Side-chain swaps in a nanobody against an integron gene cassette protein

Target, a bacterial integron gene cassette protein: MRNLYTKSLEADIRQACNAAGASEPERNRDGILETTLADGETTVVIVPDEALRLVFKQDGKVTGTAALTGHMASPVMIALLLENANI

Starting nanobody, numbered sequentially along the chain: QVQLVESGGGLVQAGGSLRLACIASGRTSSIRIMAWFRQAPGKEREFVAAIVRSNDKTYYGESVKGRFTISRDNAKNTVYLQMNRLKPEDTAVYFCAAIVNTGDSDYPNGLEIFWGQGTQVTVSS

Computed backbone of the complex, before any changes:
Amino acid sequence: MRNLYTKSLEADIRQACNAAGASEPERNRDGILETTLADGETTVVIVPDEALRLVFKQDGKVTGTAALTGHMASPVMIALLLENANI
Amino acid sequence: QVQLVESGGGLVQAGGSLRLACIASGRTSSIRIMAWFRQAPGKEREFVAAIVRSNDKTYYGESVKGRFTISRDNAKNTVYLQMNRLKPEDTAVYFCAAIVNTGDSDYPNGLEIFWGQGTQVTVSS
């Protein structure tokens, strides 16, 4: 089983999704967490690269990205970006 | 692009107050979110507060919630951090950050982050 997230990072992601009113994140077949934003239209793929990378999608197409360095990957900052993706 | 200059730092007694300011210049119309971070000696930089430009919604780090208030002045491209009931553990260099939409019609949600130089806040016991 491939675990791409530390326990603390995964907990932070889940806390942020809950705070932002997004769906409970679930792993896709590559082991990467995905959530659906409160608008019901935007899916966010949460990639644990060098920085935590948020990939925003609508209708299967990438509409944007945001990269968070480790010090920016707090639950509050992740929630802030999830809540304001379409601004 | 975007330049950020912080001011208002200094030495203050525990229980006191300070007001930090961050003035943005350059391509300020692309700024979507203004934020404050801080870094104490030997620690990682941590989130303090943020304000969303479009609706003035605010976000706070847990350790400062209820004591710090972020606000802005659109006419001057300035964001403020009012810090009340300061504690020695609030001692840090405080950094302003701007989260900027760099997207276009193909990638409307592209984001980039710009940082100020930081301002020192020291809270003595």
């Amino acid at each position: 089983m491939r675990n791409l997230y530390t326990k603390s990072l995964e907990a932070d992601i889940r806390q942020a999704c809950n705070a932002a009113g997004a769906s409970e994140p679930e792993r896709n077949r590559d082991g990467i967490l995905e959530t659906t934003l409160a608008d019901g239209e935007t899916t966010v793929v949460i990639v644990p690269d060098e920085a935590l990378r948020l990939v925003f999608k609508q209708d299967g197409k990438v509409t944007g990205t945001a990269a968070l360095t480790g010090h920016m990957a707090s639950p509050v900052m992740i929630a802030l970006l999830l809540e304001n993706a379409n601004i | 692009q975007v330049q950020l200059v912080e001011s208002g730092g200094g030495l203050v007694q525990a229980g006191g107050s300070l007001r930090l300011a961050c003035i943005a210049s350059g391509r300020t119309s692309s700024i979507r979110i203004m934020a404050w971070f801080r870094q104490a000696p030997g620690k990682e930089r941590e989130f303090v507060a943020a304000i969303v430009r479009s609706n003035d919604k605010t976000y706070y780090g847990e350790s400062v919630k209820g004591r710090f208030t972020i606000s802005r002045d659109n006419a001057k491209n300035t964001v403020y951090l009012q810090m009340n009931r300061l504690k020695p553990e609030d001692t840090a260099v405080y950094f302003c950050a701007a989260i900027v939409n760099t997207g276009d019609s193909d990638y409307p949600n592209g984001l980039e982050i710009f940082w100020g130089q930081g301002t020192q806040v020291t809270v003595s016991s």

All structures were computer models, and every effect on binding was predicted from them rather than measured.

1. Y107F/N109Y was expected to leave affinity about level with the starting design, which remained the reference. In CDR3, F107 kept the contact with target V62 and added G64. Y109 retained a backbone hydrogen bond to target T63, trading the asparagine's other bonds there for packing against F56, G64, A85 and N86. Gains and losses may have cancelled.

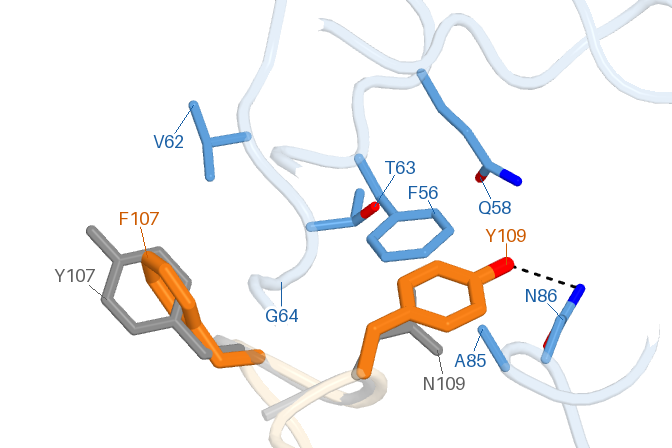
Y107F/N109Y near target F56, V62, T63 and G64, with old side chains gray, new ones orange and target residues blue. Only one of the repeated predictions is pictured each time, with dashes for its possible hydrogen bonds; the text counts only contacts that most of the models share.

2. R32I/Y59G made little difference to predicted affinity and was not kept. CDR1 position 32 shifted from target I87 to A85. In CDR2, glycine gave up the tyrosine's packing on target V76, L80 and E83 and its hydrogen bonds to E83 and N84. New contacts elsewhere, including binder K57 against target L80, possibly compensated.

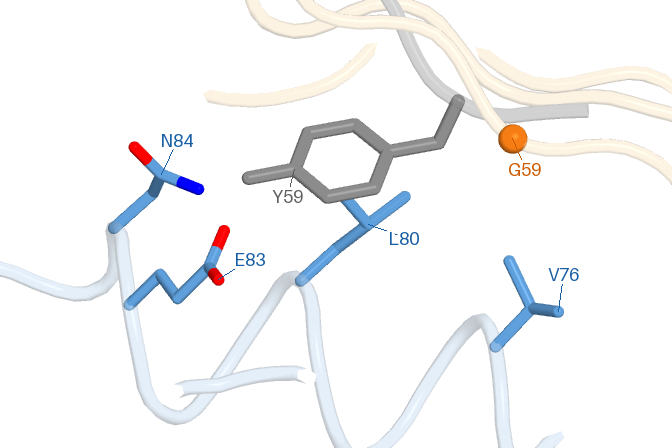
Y59G beside target V76, L80, E83 and N84.

3. A50L/S54D was expected to reduce affinity sharply. The original CDR2 residues only grazed the target, A50 at L80 and S54 at I87, and the mutant could not be placed reliably. Leucine may have crowded a space suited to alanine, but the aspartate could also have been responsible.

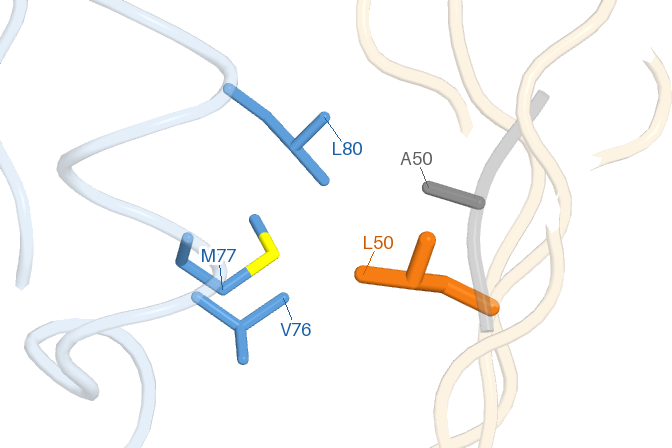
A50L with target V76, M77 and L80.

4. For A50R/Y107N, a large drop in affinity was predicted. Binder Y107 had rested against target V62, and no dependable binding arrangement emerged to show what replaced that contact. Both mutants that enlarged binder A50 fared badly, suggesting limited room near target L80, although neither changed that position alone.

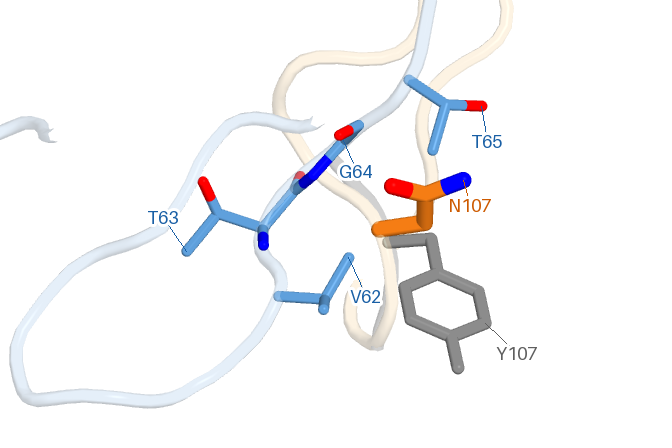
Y107N alongside target V62, T63, G64 and T65.

5. N101S left expected affinity essentially unchanged, so the starting design stayed as the reference. This CDR3 asparagine had only brushed target I87, and serine found no consistent partner. Exchanging small polar residues at such a marginal contact apparently mattered little.

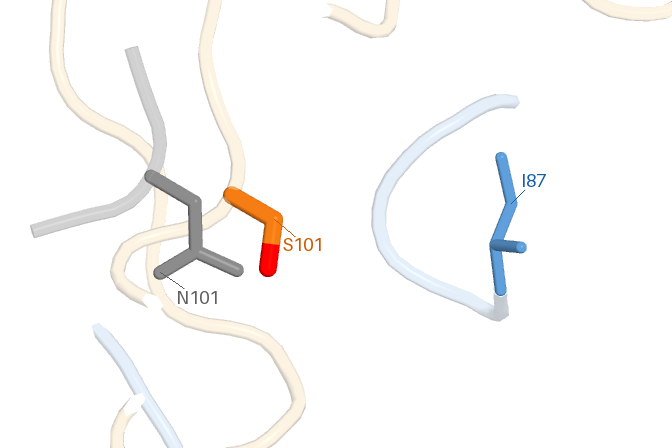
N101S near target I87.

6. With S54A/I113V, no appreciable change in affinity was expected, and neither swap was retained. Alanine skimmed target I87 as serine had, while the shorter valine in CDR3 still lay against target M72. Both replacements seemed able to do the same job as their predecessors.

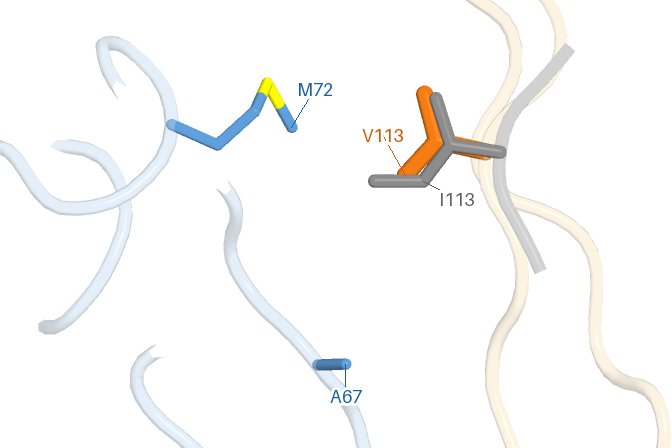
I113V next to target A67 and M72.

7. I99L was expected to enhance affinity and became the reference. Oddly, this CDR3 leucine touched target M77 and L81 more lightly than isoleucine had, so its own contacts did not explain the gain. Further along the loop, binder N109 moved its backbone pairing from target T63 to T65, and binder Y107 also reached T65. The different branching of leucine may have let the loop settle better along the target strand.

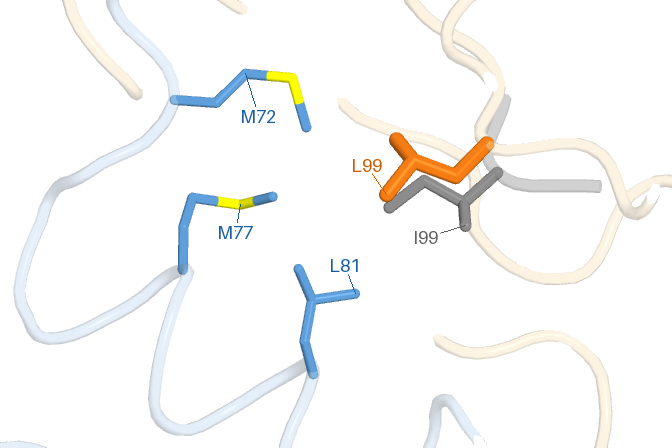
I99L among target M72, M77 and L81.

8. G110S was predicted to be roughly neutral for affinity and was left out. Glycine and serine both made only glancing contact with target T65, so the added hydroxyl appeared to offer little at this CDR3 position.

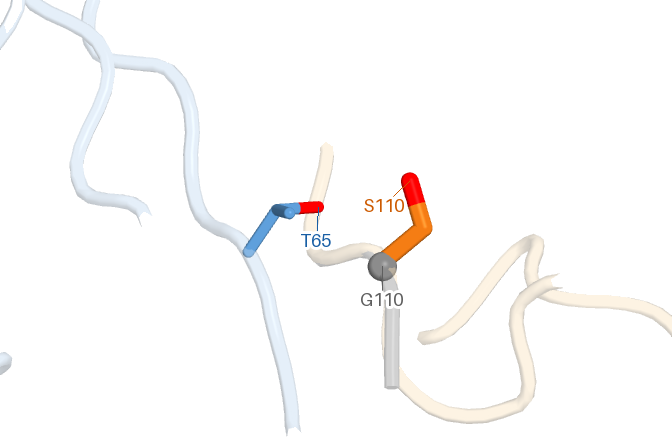
G110S beside target T65.

9. L111E was expected to reduce affinity. The CDR3 leucine had packed against target A66 and A85 while its backbone hydrogen-bonded to T65. Glutamate lost those interactions, managing only faint contact with target T65 and L81. A charged group was probably a poor match for this largely nonpolar patch.

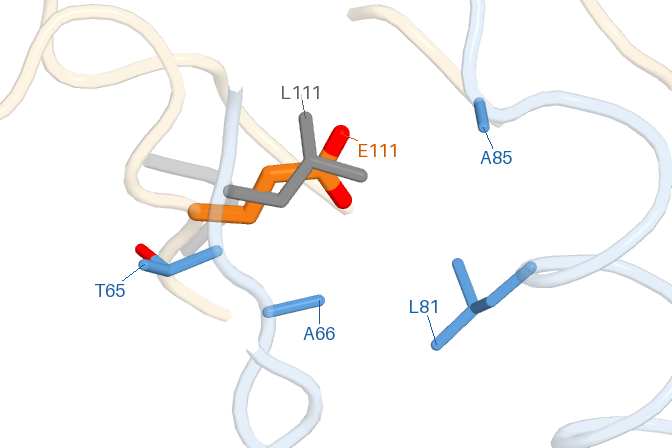
L111E with target T65, A66, L81 and A85.

10. K57R/L99I lowered the expected affinity. Arginine in CDR2 preserved the lysine's salt bridge to target E83. Restoring isoleucine brought back packing on target M77, but also returned the backbone pairing of binder N109 from target T65 to T63. Undoing the earlier gain was the likeliest cause, though a cost from K57R could not be excluded.

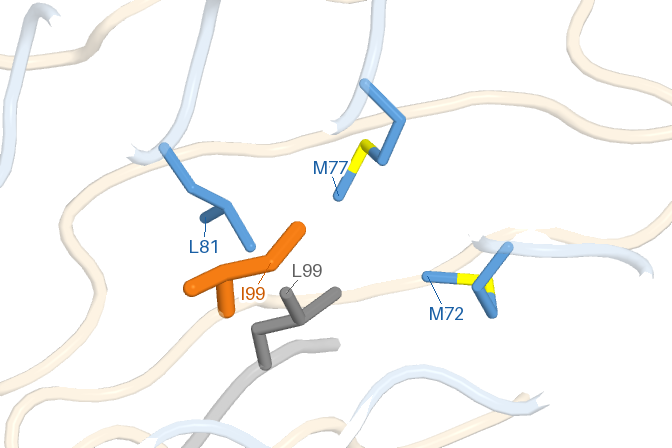
L99I near target M72, M77 and L81.

11. From I33L/I113L, weaker binding was predicted. CDR1 position 33 still packed against target L80, but L113 nearly lost hold of target M72. The salt bridge from binder K57 to target E83 also disappeared, as did the hydrogen bond from binder Y59 to target N84. Shape changes alone seemed to disturb contacts some distance away, with neither swap separately accountable.

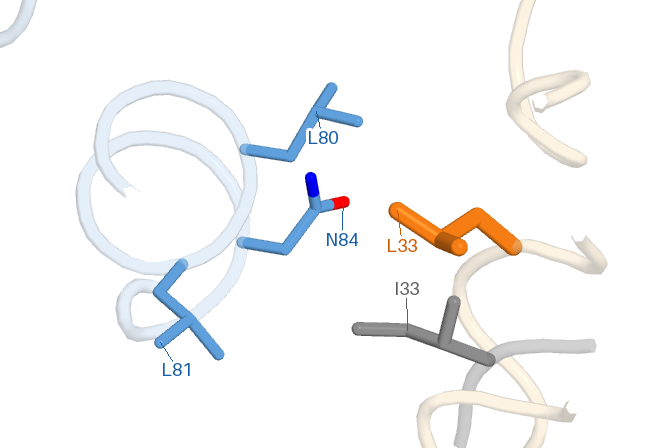
I33L facing target L80, L81 and N84.

12. V52T/L111Q was expected to reduce affinity. CDR2 position 52 moved from target N84 to I87. Glutamine kept the leucine's contacts with target T65 and A66 and added hydrogen bonds to N84 and the L81 backbone, but binder Y59 lost its bond to target N84, and binder N109 its pairing with target T65. The new polar contacts may not have repaid those losses or the cost of shedding water.

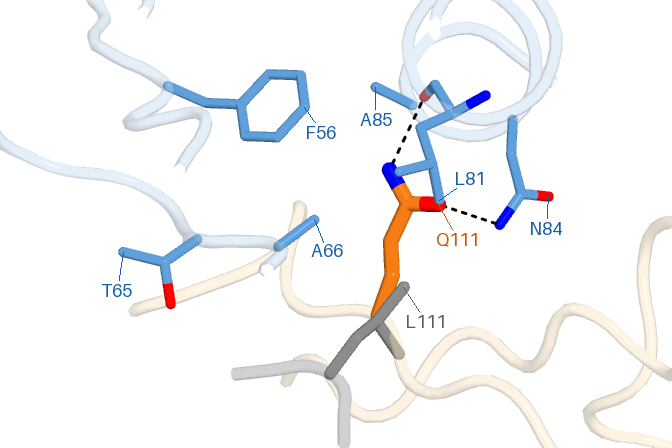
L111Q amid target T65, A66, L81 and N84.

13. Y59K/I113V came out below the reference in predicted affinity. Lysine still lay against target V76 and L80, but replaced the tyrosine's hydrogen bonds to E83 and N84 with a salt bridge to E83. V113 stayed on target M72. Valine's earlier tolerance pointed tentatively to the lysine. Since a Y59G mutant had also been tolerated, extra positive charge near binder K57 was a more plausible problem than the missing ring.

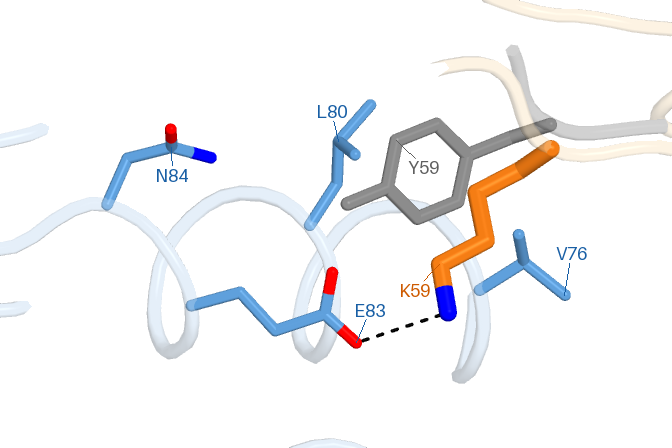
Y59K with target V76, L80, E83 and N84.

14. P108R/N109F was expected to enhance affinity, and both swaps joined I99L in the reference. Proline had lacked a stable contact, whereas R108 packed against target T63 and paired with its backbone. F109 lay against target F56, G64, T65 and A85, with backbone bonds to T63 and T65. Better strand pairing plus aromatic packing plausibly explained the gain. The ring alone might not have sufficed, given the neutral mutant containing N109Y.

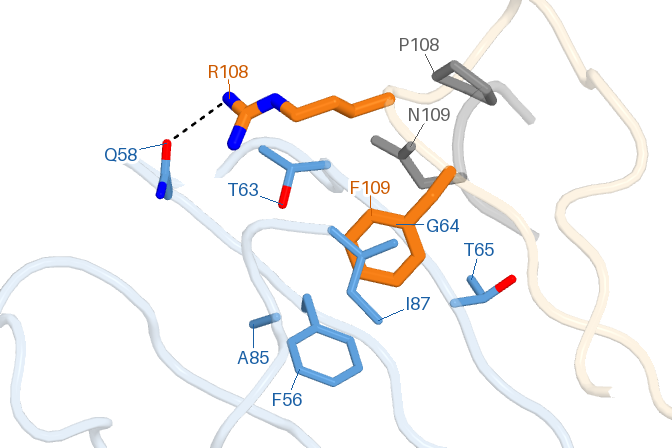
P108R/N109F along target F56, T63, G64, T65 and A85.

15. With L111F, affinity was expected to fall, so leucine stayed. Phenylalanine reached target L81 but gave up the packing on A66 and the backbone bond to T65, and binder F109 also stopped packing against target T65. The bulkier ring probably pulled this part of CDR3 off the strand, suggesting that hydrophobicity alone was not enough.

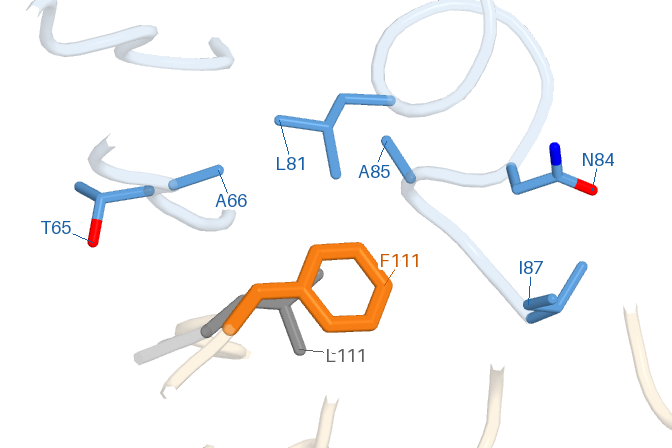
L111F near target T65, A66 and L81.

16. G110R/I113P was expected to enhance affinity, and both swaps were carried forward. Arginine, like glycine, scarcely met target T65. Proline kept the isoleucine's contact with target M72 and added A67 and T69. Elsewhere, binder L99 reached target L68 and binder N55 bonded to target N84, while binder F109 lost its contacts with target T63 and A85. Proline's compact, rigid ring was the more visible explanation, but it was never tested alone.

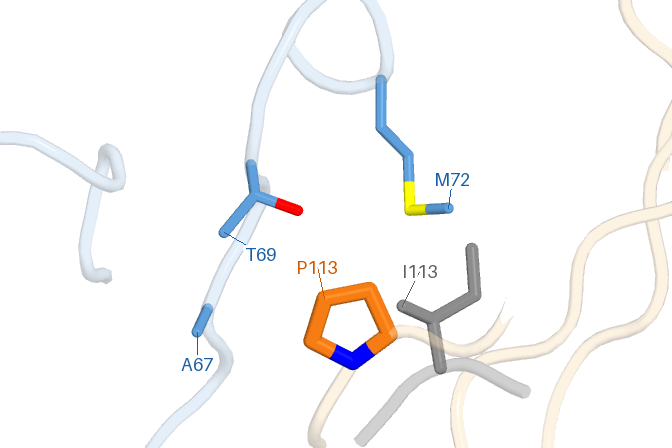
I113P against target A67, T69 and M72.

The best design overall carried I99L/P108R/N109F/G110R/I113P, had a confidently modelled interface and was predicted to bind far better than the start.

Final nanobody: QVQLVESGGGLVQAGGSLRLACIASGRTSSIRIMAWFRQAPGKEREFVAAIVRSNDKTYYGESVKGRFTISRDNAKNTVYLQMNRLKPEDTAVYFCAALVNTGDSDYRFRLEPFWGQGTQVTVSS

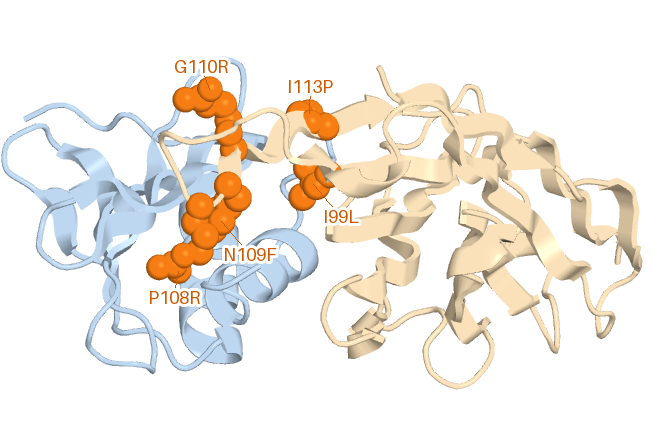
The final complex, with the target pale blue, the binder pale orange and the side chains that differ from the start as orange spheres.

The predictions favored a CDR3 running along the target strand from V62 to A67, with backbone bonds from binder R108, F109 and L111. Position 111 did best as leucine, since mutants with glutamate, glutamine or phenylalanine all lost ground. Phenylalanine at 109, against target F56, was favored together with arginine at 108, which in the final model hydrogen-bonded to target Q58 and N86. Leucine was preferred to isoleucine at 99, and proline at 113, introduced with R110, fitted against target A67, T69 and M72.

The remaining interface relied on nonpolar side chains edged by polar ones. Binder framework residues F37, F47 and W115 together covered target M72, V76 and M77, while binder I33, V52 and Y59 met target L80. Binder N55 and Y59 hydrogen-bonded to target N84, and binder K57 and E112 formed salt bridges with target E83 and R53, respectively. Several of these positions were never varied, so their importance rested on modelled contacts alone. The predictions argued against charge or extra bulk at binder position 111 and, less certainly because the swaps came in pairs, against large residues at 50 and lysine at 59.